Side-chain replacements in a nanobody against an Alteromonadaceae HTH protein

The starting design was a nanobody (VHH) modelled against an HTH domain-containing protein from Alteromonadaceae, possibly just one domain of it. All structures and binding effects here were model predictions, and experiments might show otherwise.

Target: MKKVISTSVVKSAGDRVIRCFLLETLIPRYPKYKTVAQLQEELITHGFECSKKTIYRDMDLLSCFKPIVCAEETHPRGYSMYTD

Starting nanobody: QVQLVESGGGLVRPGGSLRLSCAASGSISIFNSLGWYRQAPGKQRELVARILGLGYLLYADSVKGRFTISRDNAKNAVYLQMNSLKPEDTAVYYCNARRYAEGLQDYWGQGTQVTVSS

Modelled complex:
Amino acid sequence: MKKVISTSVVKSAGDRVIRCFLLETLIPRYPKYKTVAQLQEELITHGFECSKKTIYRDMDLLSCFKPIVCAEETHPRGYSMYTD
Amino acid sequence: QVQLVESGGGLVRPGGSLRLSCAASGSISIFNSLGWYRQAPGKQRELVARILGLGYLLYADSVKGRFTISRDNAKNAVYLQMNSLKPEDTAVYYCNARRYAEGLQDYWGQGTQVTVSS
């Protein structure tokens, strides 16, 4: 039996994985910051149309194993990776 | 709603030590980041220390080497060990818990006073 897995299902799962990898690279290294709006715009440039809510959910996942830090004094708030 | 309650503040001489505790009414494991802030009279609240993902620690330059932030998930508690205290450390210290899942959400305690004076 040859069952073809739907390209839309594979693309959707792969899109999130690829989007999270891309987001991790787009978030700048501390002390540089990007806002969620800036990250969204860059993701669109790479072909990922997603909401700011989606980016926050991705950051929630990434923060489990990456040191995401939020700028304390910027408006709007910016984000960076606190790595040395 | 998670509630945060700070304790351990007080009056201490320069060079002394204090340990602040922050008790959470619920599990602290749901938060993406935990931190301590302080606010001196007439100044804006500032970050002191923060625990990030994978246990990375961020300290304000003014406290590096003197303060240590830590957490105990079993006790739902966050701590700030403050050594070599200076008069400049005098402030109200606030515990913060931060979550991203539905936008940036900050939860704050009511604060504990730390006074460093001879």

Numbering runs sequentially along each chain, not by an antibody scheme. The binder's CDR1 residue N32 hydrogen-bonded to D60 and S63 on a target helix, and CDR3's Y100 lay against those two plus target I68 and Y79. In CDR2, L52, L54, Y56 and L58 covered target F65, P67, V69 and Y82. Target E72 met the binder's framework residues Y37 and L47 and formed a salt bridge with CDR3's R98, which also sat near the like-charged target R77.

1. G53R+Y100F was likely an improvement in predicted binding. In CDR2, G53 had only grazed the target, whereas the arginine made a salt bridge to target D60, hydrogen-bonded to its backbone and to S63, and touched C64. F100 kept target D60, I68 and Y79, lost S63, and added Y56 and M59, a largely hydrophobic setting suited to a plain ring. Binder R50 also gained a salt bridge to target E72. Either replacement could have helped, and both were carried forward as the running best.

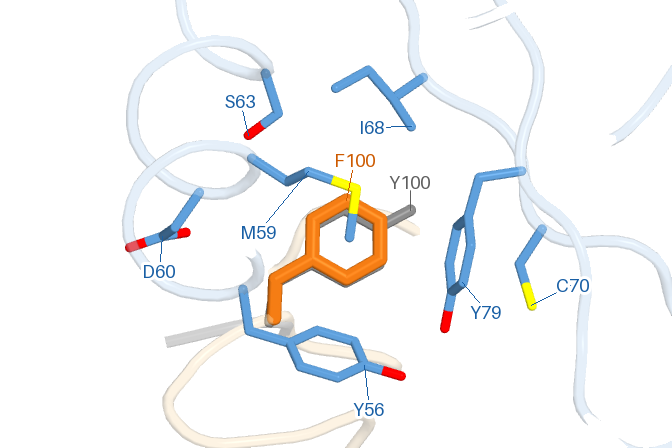
Y100F beside target Y56, M59, D60, I68 and Y79, with the old side chain gray, the new one orange and the target's residues blue. Dashes in these pictures mark polar contacts in a single prediction; the text follows the consensus of the predictions, so the two can differ.

2. In simulations of the complex, the R53K+L104P candidate was predicted to bind far less favorably than the running best. It had no reliable placement, so its contacts could not be read. Lysine may have been unable to reproduce arginine's several hydrogen bonds to target D60 and S63. Proline may have distorted CDR3 where L104 had rested on target C70 and R77.

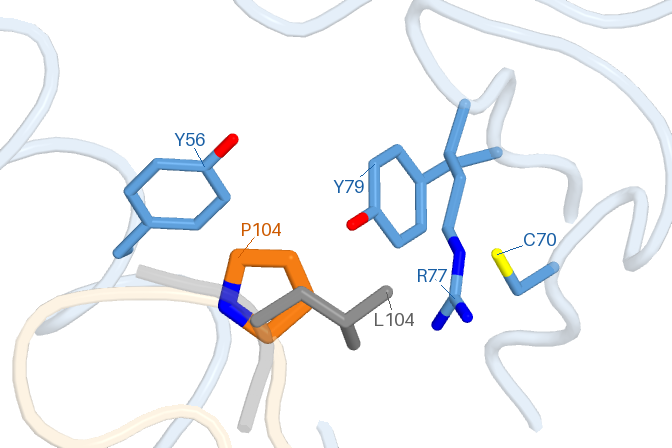
L104P with target Y56, C70, R77 and Y79.

3. As a result of I30L+L104V, predicted affinity decreased. CDR1's position 30 went from brushing target D60 to no lasting contact. The shorter V104 kept target C70 but lost R77, which gained a salt bridge with binder D106. Binder F100 and E102 also lost packing with target Y56 and K53, respectively, so a looser CDR3 was a plausible cause.

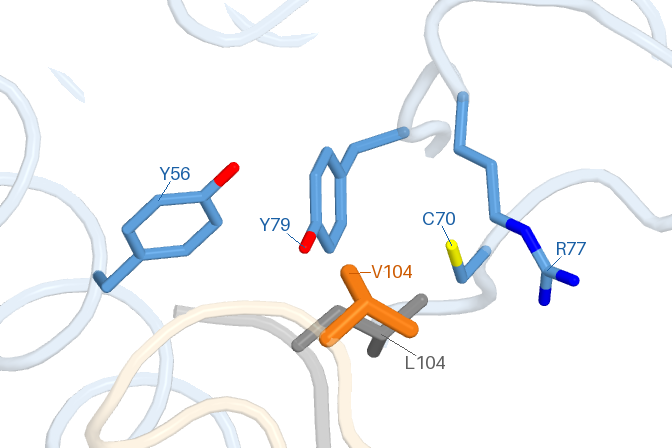
L104V near target C70, R77 and Y79.

4. Versus the running best, R98G+R99D was predicted to bind far worse. No trustworthy complex emerged. The glycine removed R98's salt bridge to target E72 and added flexibility to CDR3, while the aspartate put an acid where R99 had skimmed target D60. Losing two positive charges near acidic target residues may have been the trouble.

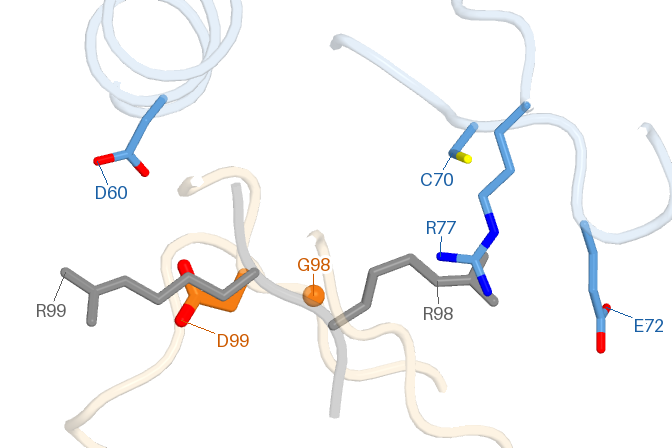
R98G+R99D with target D60, C70, E72 and R77.

5. With the binder modified through I30S+F100L, its computed affinity fell sharply. The model could not settle on a binding position. I30 had hardly met target D60, while F100 had lain among target Y56, M59, D60, I68 and Y79. I suspected that leucine could not fill the ring's space, though the serine might also have unsettled CDR1.

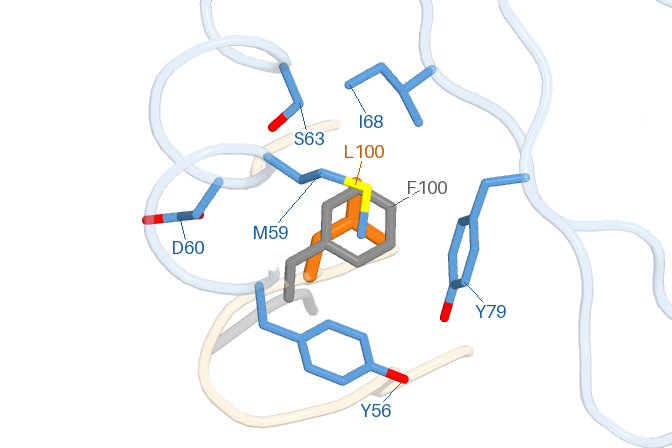
F100L among target Y56, M59, D60, I68 and Y79.

6. When N32S+L58V was introduced, the predicted verdict for binding was impairment. S32 kept the hydrogen bond to target S63, and V58 kept target Y82 while adding P67. However, the nanobody shifted, and target E72 lost its contacts with binder Y37 and R50. New contacts through binder L47 and L52 apparently did not compensate.

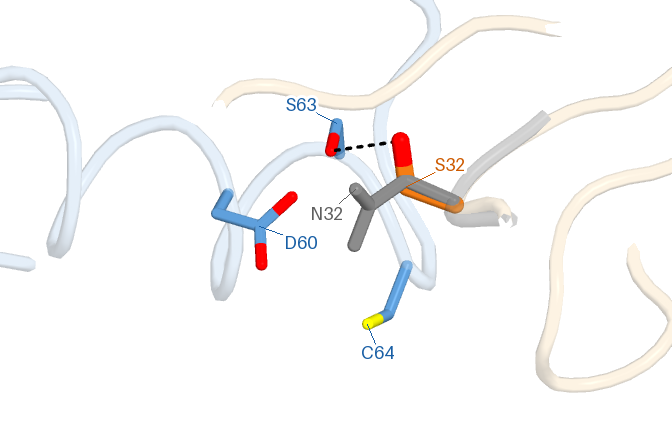
N32S near target D60, S63 and C64, with the old binder laid onto the new pose.

7. N32K+R50Y was likely a setback for predicted binding. K32 traded a hydrogen bond to target S63 for a salt bridge to D60, while Y50 gave up the salt bridge to target E72 and leaned on V69. The binder shifted here too, separating its Y37 from E72 and breaking R53's hydrogen bond to the D60 backbone. The new ion pair seemed poor payment for those losses.

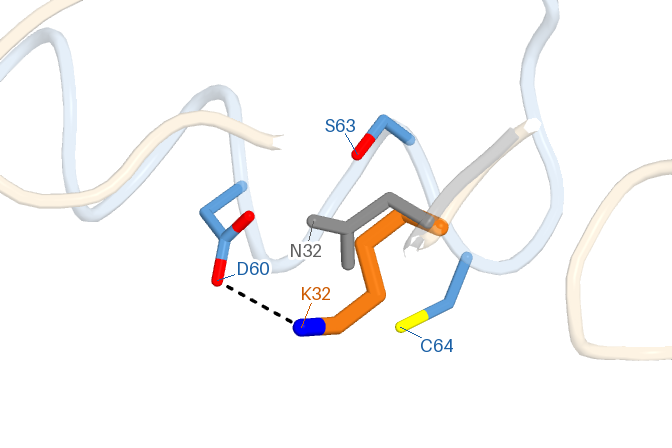
N32K near target D60, S63 and C64, with the old binder superposed on the new pose.

8. In simulations, the L54I+G103Y candidate was predicted to bind more favorably than the running best. I54 covered the same target stretch as leucine had, C64, F65, K66 and P67. CDR3's Y103, like the glycine, only brushed target Y56. The contacts did not explain the gain, although a branched side chain or one fewer glycine might have steadied the loops. Both replacements were carried forward.

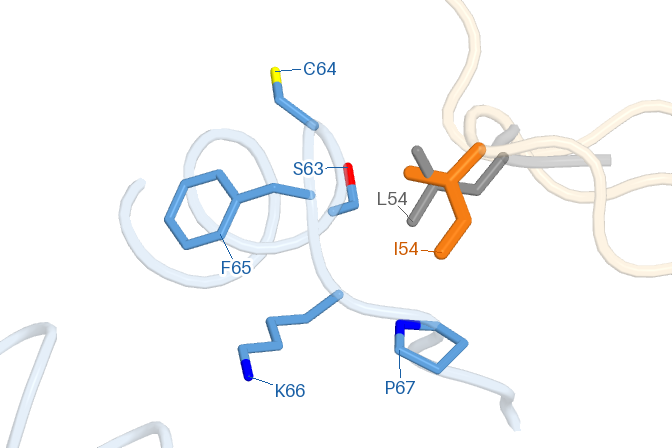
L54I against target C64, F65, K66 and P67.

9. As a result of N32K+R98N, predicted affinity dropped steeply. No dependable binding arrangement was found. N32 had hydrogen-bonded to target D60 and S63, and R98 had paired with target E72. Since K32 had still allowed a complex in candidate 7, suspicion fell more on the short, neutral N98, though the partner replacements differed.

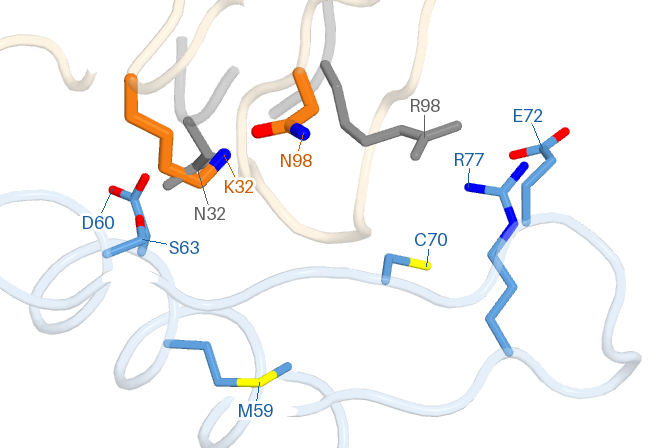
N32K+R98N with target D60, S63, E72 and R77.

10. Versus the running best, L52I+Y103I was modelled as binding worse. I52 still touched target P67 and V69, and position 103 remained at the fringe of target Y56. Nearby, target S63 lost packing with binder N32 and gained it with R53. Such small differences left the decline unexplained.

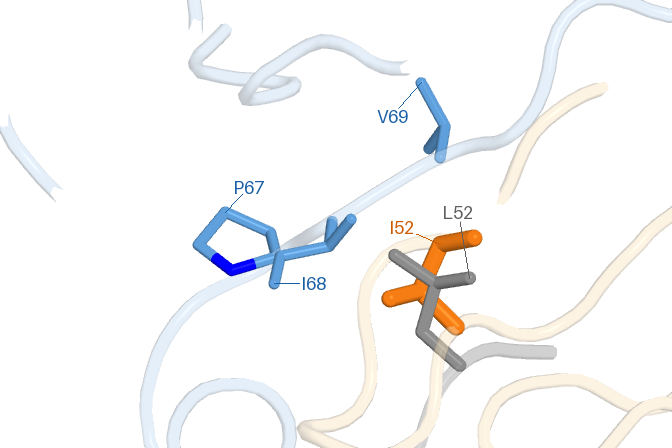
L52I beside target P67, I68 and V69.

11. With the binder modified through R98K+E102D, its expected affinity held about steady. K98 lost the salt bridge to target E72, touched C70 and stayed near R77. In CDR3, the shorter D102 kept a salt bridge to target R57 but lost the one to K53. Gains elsewhere, including a bridge from binder D106 to target R77, may have offset this. R98's bridge thus looked dispensable in this setting, but the running best stayed unchanged.

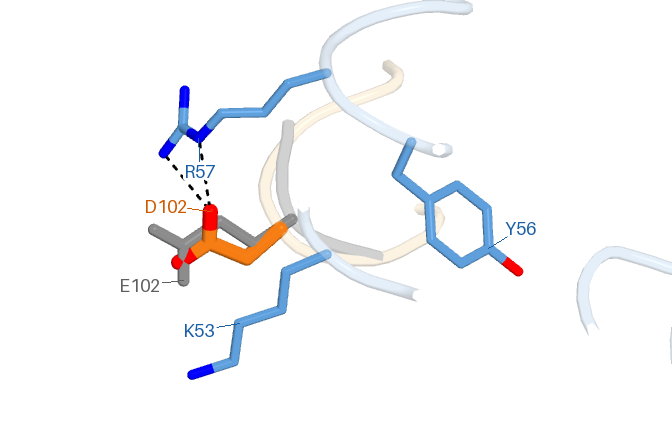
E102D facing target K53, Y56 and R57.

12. When L52M+Y56V was introduced, the predicted verdict was essentially no change. M52 kept target P67 and V69 and added I68. The binder's V56 kept target P67 and Y82 but no longer reached D84, and binder L47 lost target E72. This patch seemed to accept more than one hydrophobic shape. Neither replacement was kept.

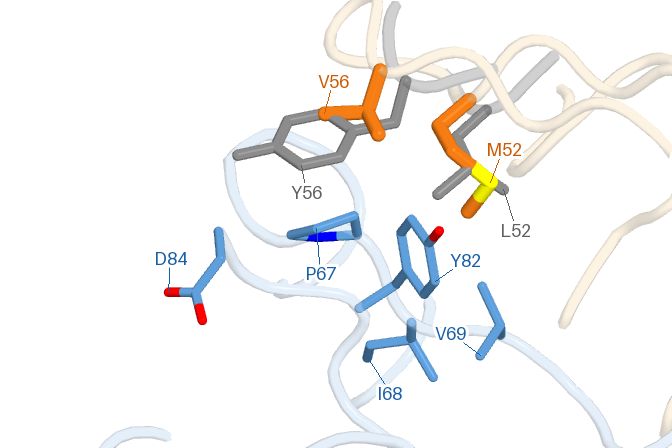
L52M+Y56V with target P67, I68, V69, Y82 and D84.

13. R50K+L58M was likely an improvement in computed affinity. K50 preserved the salt bridge to target E72. M58 retained target V69 and Y82 and also reached Y30, as suits a long, flexible side chain among aromatic rings. Binder L52 picked up target Y82, and R53 and F100 packed against target S63, while L104 lost target R77. Wider hydrophobic coverage could explain the gain, though neither replacement was tested alone. This became the running best.

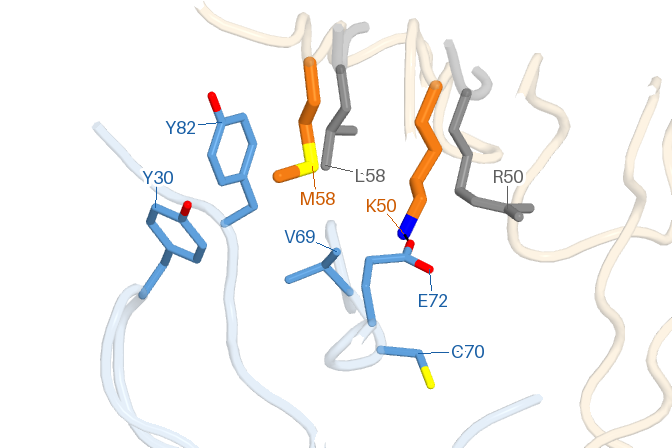
R50K+L58M with target Y30, V69, E72 and Y82.

14. In simulations, the L34V+E102N candidate was predicted to bind about as favorably as the running best. CDR1's position 34 made no lasting target contact either way. N102 still lay against target K53 but lost the salt bridges to K53 and R57. Those apparently contributed little, as is common for ion pairs exposed to water. The pair was not carried forward.

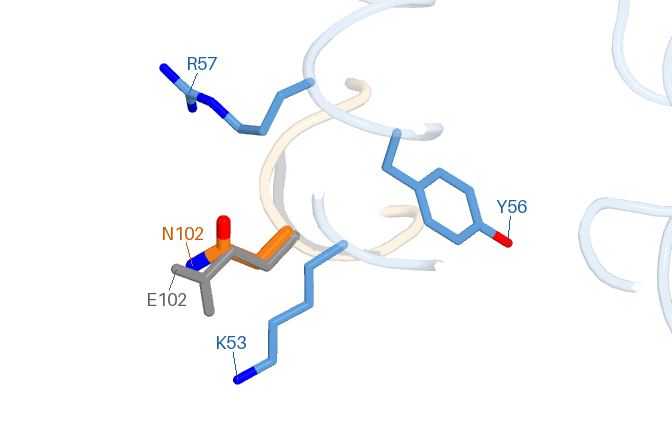
E102N near target K53, Y56 and R57.

15. As a result of F100E+Y103K, predicted affinity decreased greatly. The candidate had no credible docked position. Y103 had been marginal at target Y56, but F100 had sat among target Y56, M59, D60, S63, I68 and Y79. A carboxylate in that largely hydrophobic site, next to acidic D60, was the more obvious liability.

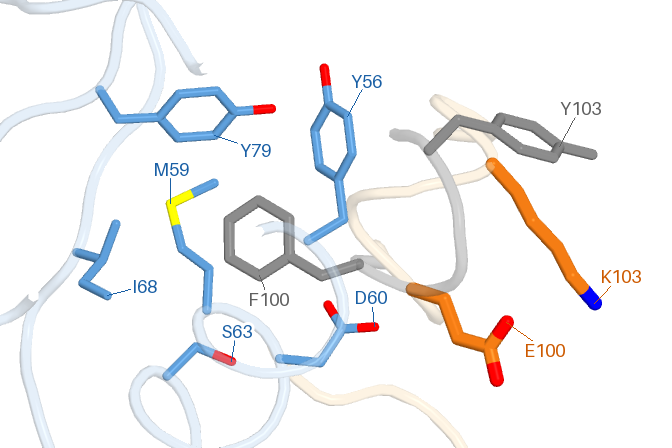
F100E+Y103K with target Y56, M59, D60, I68 and Y79.

16. Versus the running best, R53G+F100W was predicted to bind far worse. W100 kept most of phenylalanine's neighbors, added target C70 and hydrogen-bonded to S63. G53, however, only grazed target S63 and K66, surrendering arginine's bonds to D60 and S63. Binder N32 also swapped its hydrogen bond from the target I68 backbone to D60. Losing the arginine was the likelier cause, though tryptophan's bulk could have contributed.

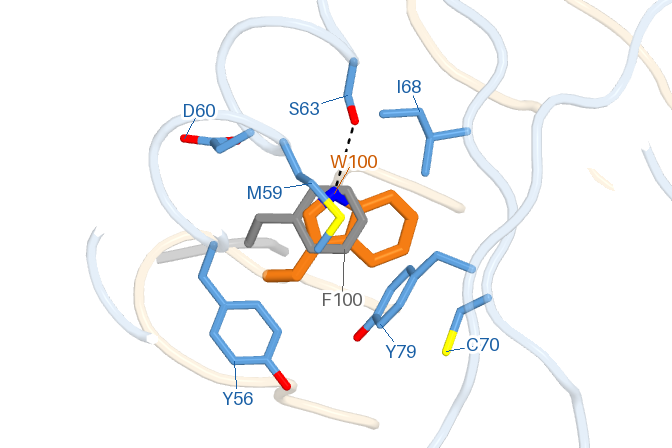
F100W among target Y56, M59, D60, S63, I68, C70 and Y79.

17. With the binder modified through N32Q+L52R, its computed affinity fell a long way. The model could not place it with confidence. N32 had hydrogen-bonded to the target I68 backbone, a geometry that the longer glutamine might have missed. Arginine brought a charge to where L52 had covered hydrophobic target P67, V69 and Y82. Either could have disrupted the fit.

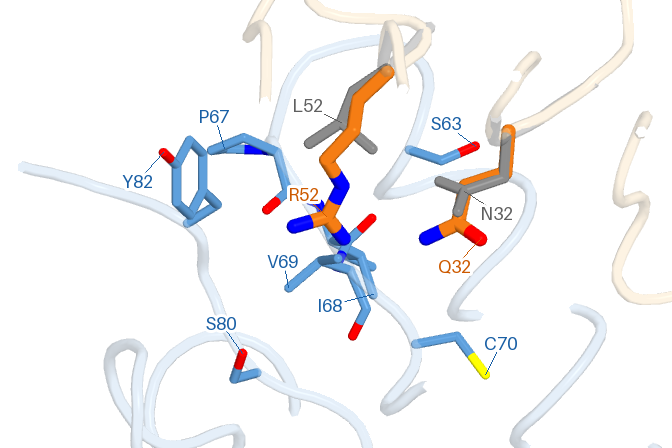
N32Q+L52R near target P67, I68, V69 and Y82, with the variant laid onto the earlier design's pose.

The overall best was candidate 13, carrying R50K+G53R+L54I+L58M+Y100F+G103Y. It was predicted to bind far better than the start, with a confidently modelled interface.

Final nanobody: QVQLVESGGGLVRPGGSLRLSCAASGSISIFNSLGWYRQAPGKQRELVAKILRIGYLMYADSVKGRFTISRDNAKNAVYLQMNSLKPEDTAVYYCNARRFAEYLQDYWGQGTQVTVSS

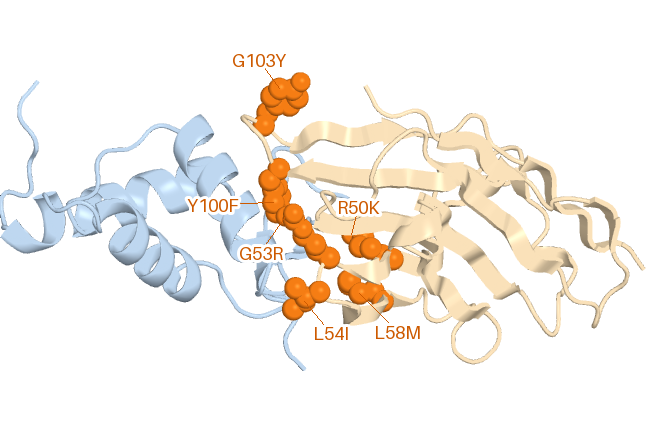
The whole final complex, with the target pale blue, the binder pale orange and the side chains that differ from the start as orange spheres.

Every candidate changed two residues, so preferences at single positions remained inferences. At the target's helix, the predictions favored arginine at binder position 53, bonding to D60 and S63, and an aromatic ring at binder 100, with phenylalanine lying among target Y56, M59, I68 and Y79. Across target C64 to V69, Y30 and Y82, they favored hydrophobic binder residues, namely L52, I54 and M58. Around target E72, they favored binder Y37, a positive charge at 50 and a long basic residue at 98. Binder N32 was best left alone, since every candidate that replaced it fared worse.

Binder positions 34, 56 and 102 tolerated the replacements tried. The predictions argued against charge at binder 52 or 100, leucine at 100, glycine or lysine at 53, short neutral residues at 98, proline or valine at 104, and changes that pulled the nanobody away from target E72.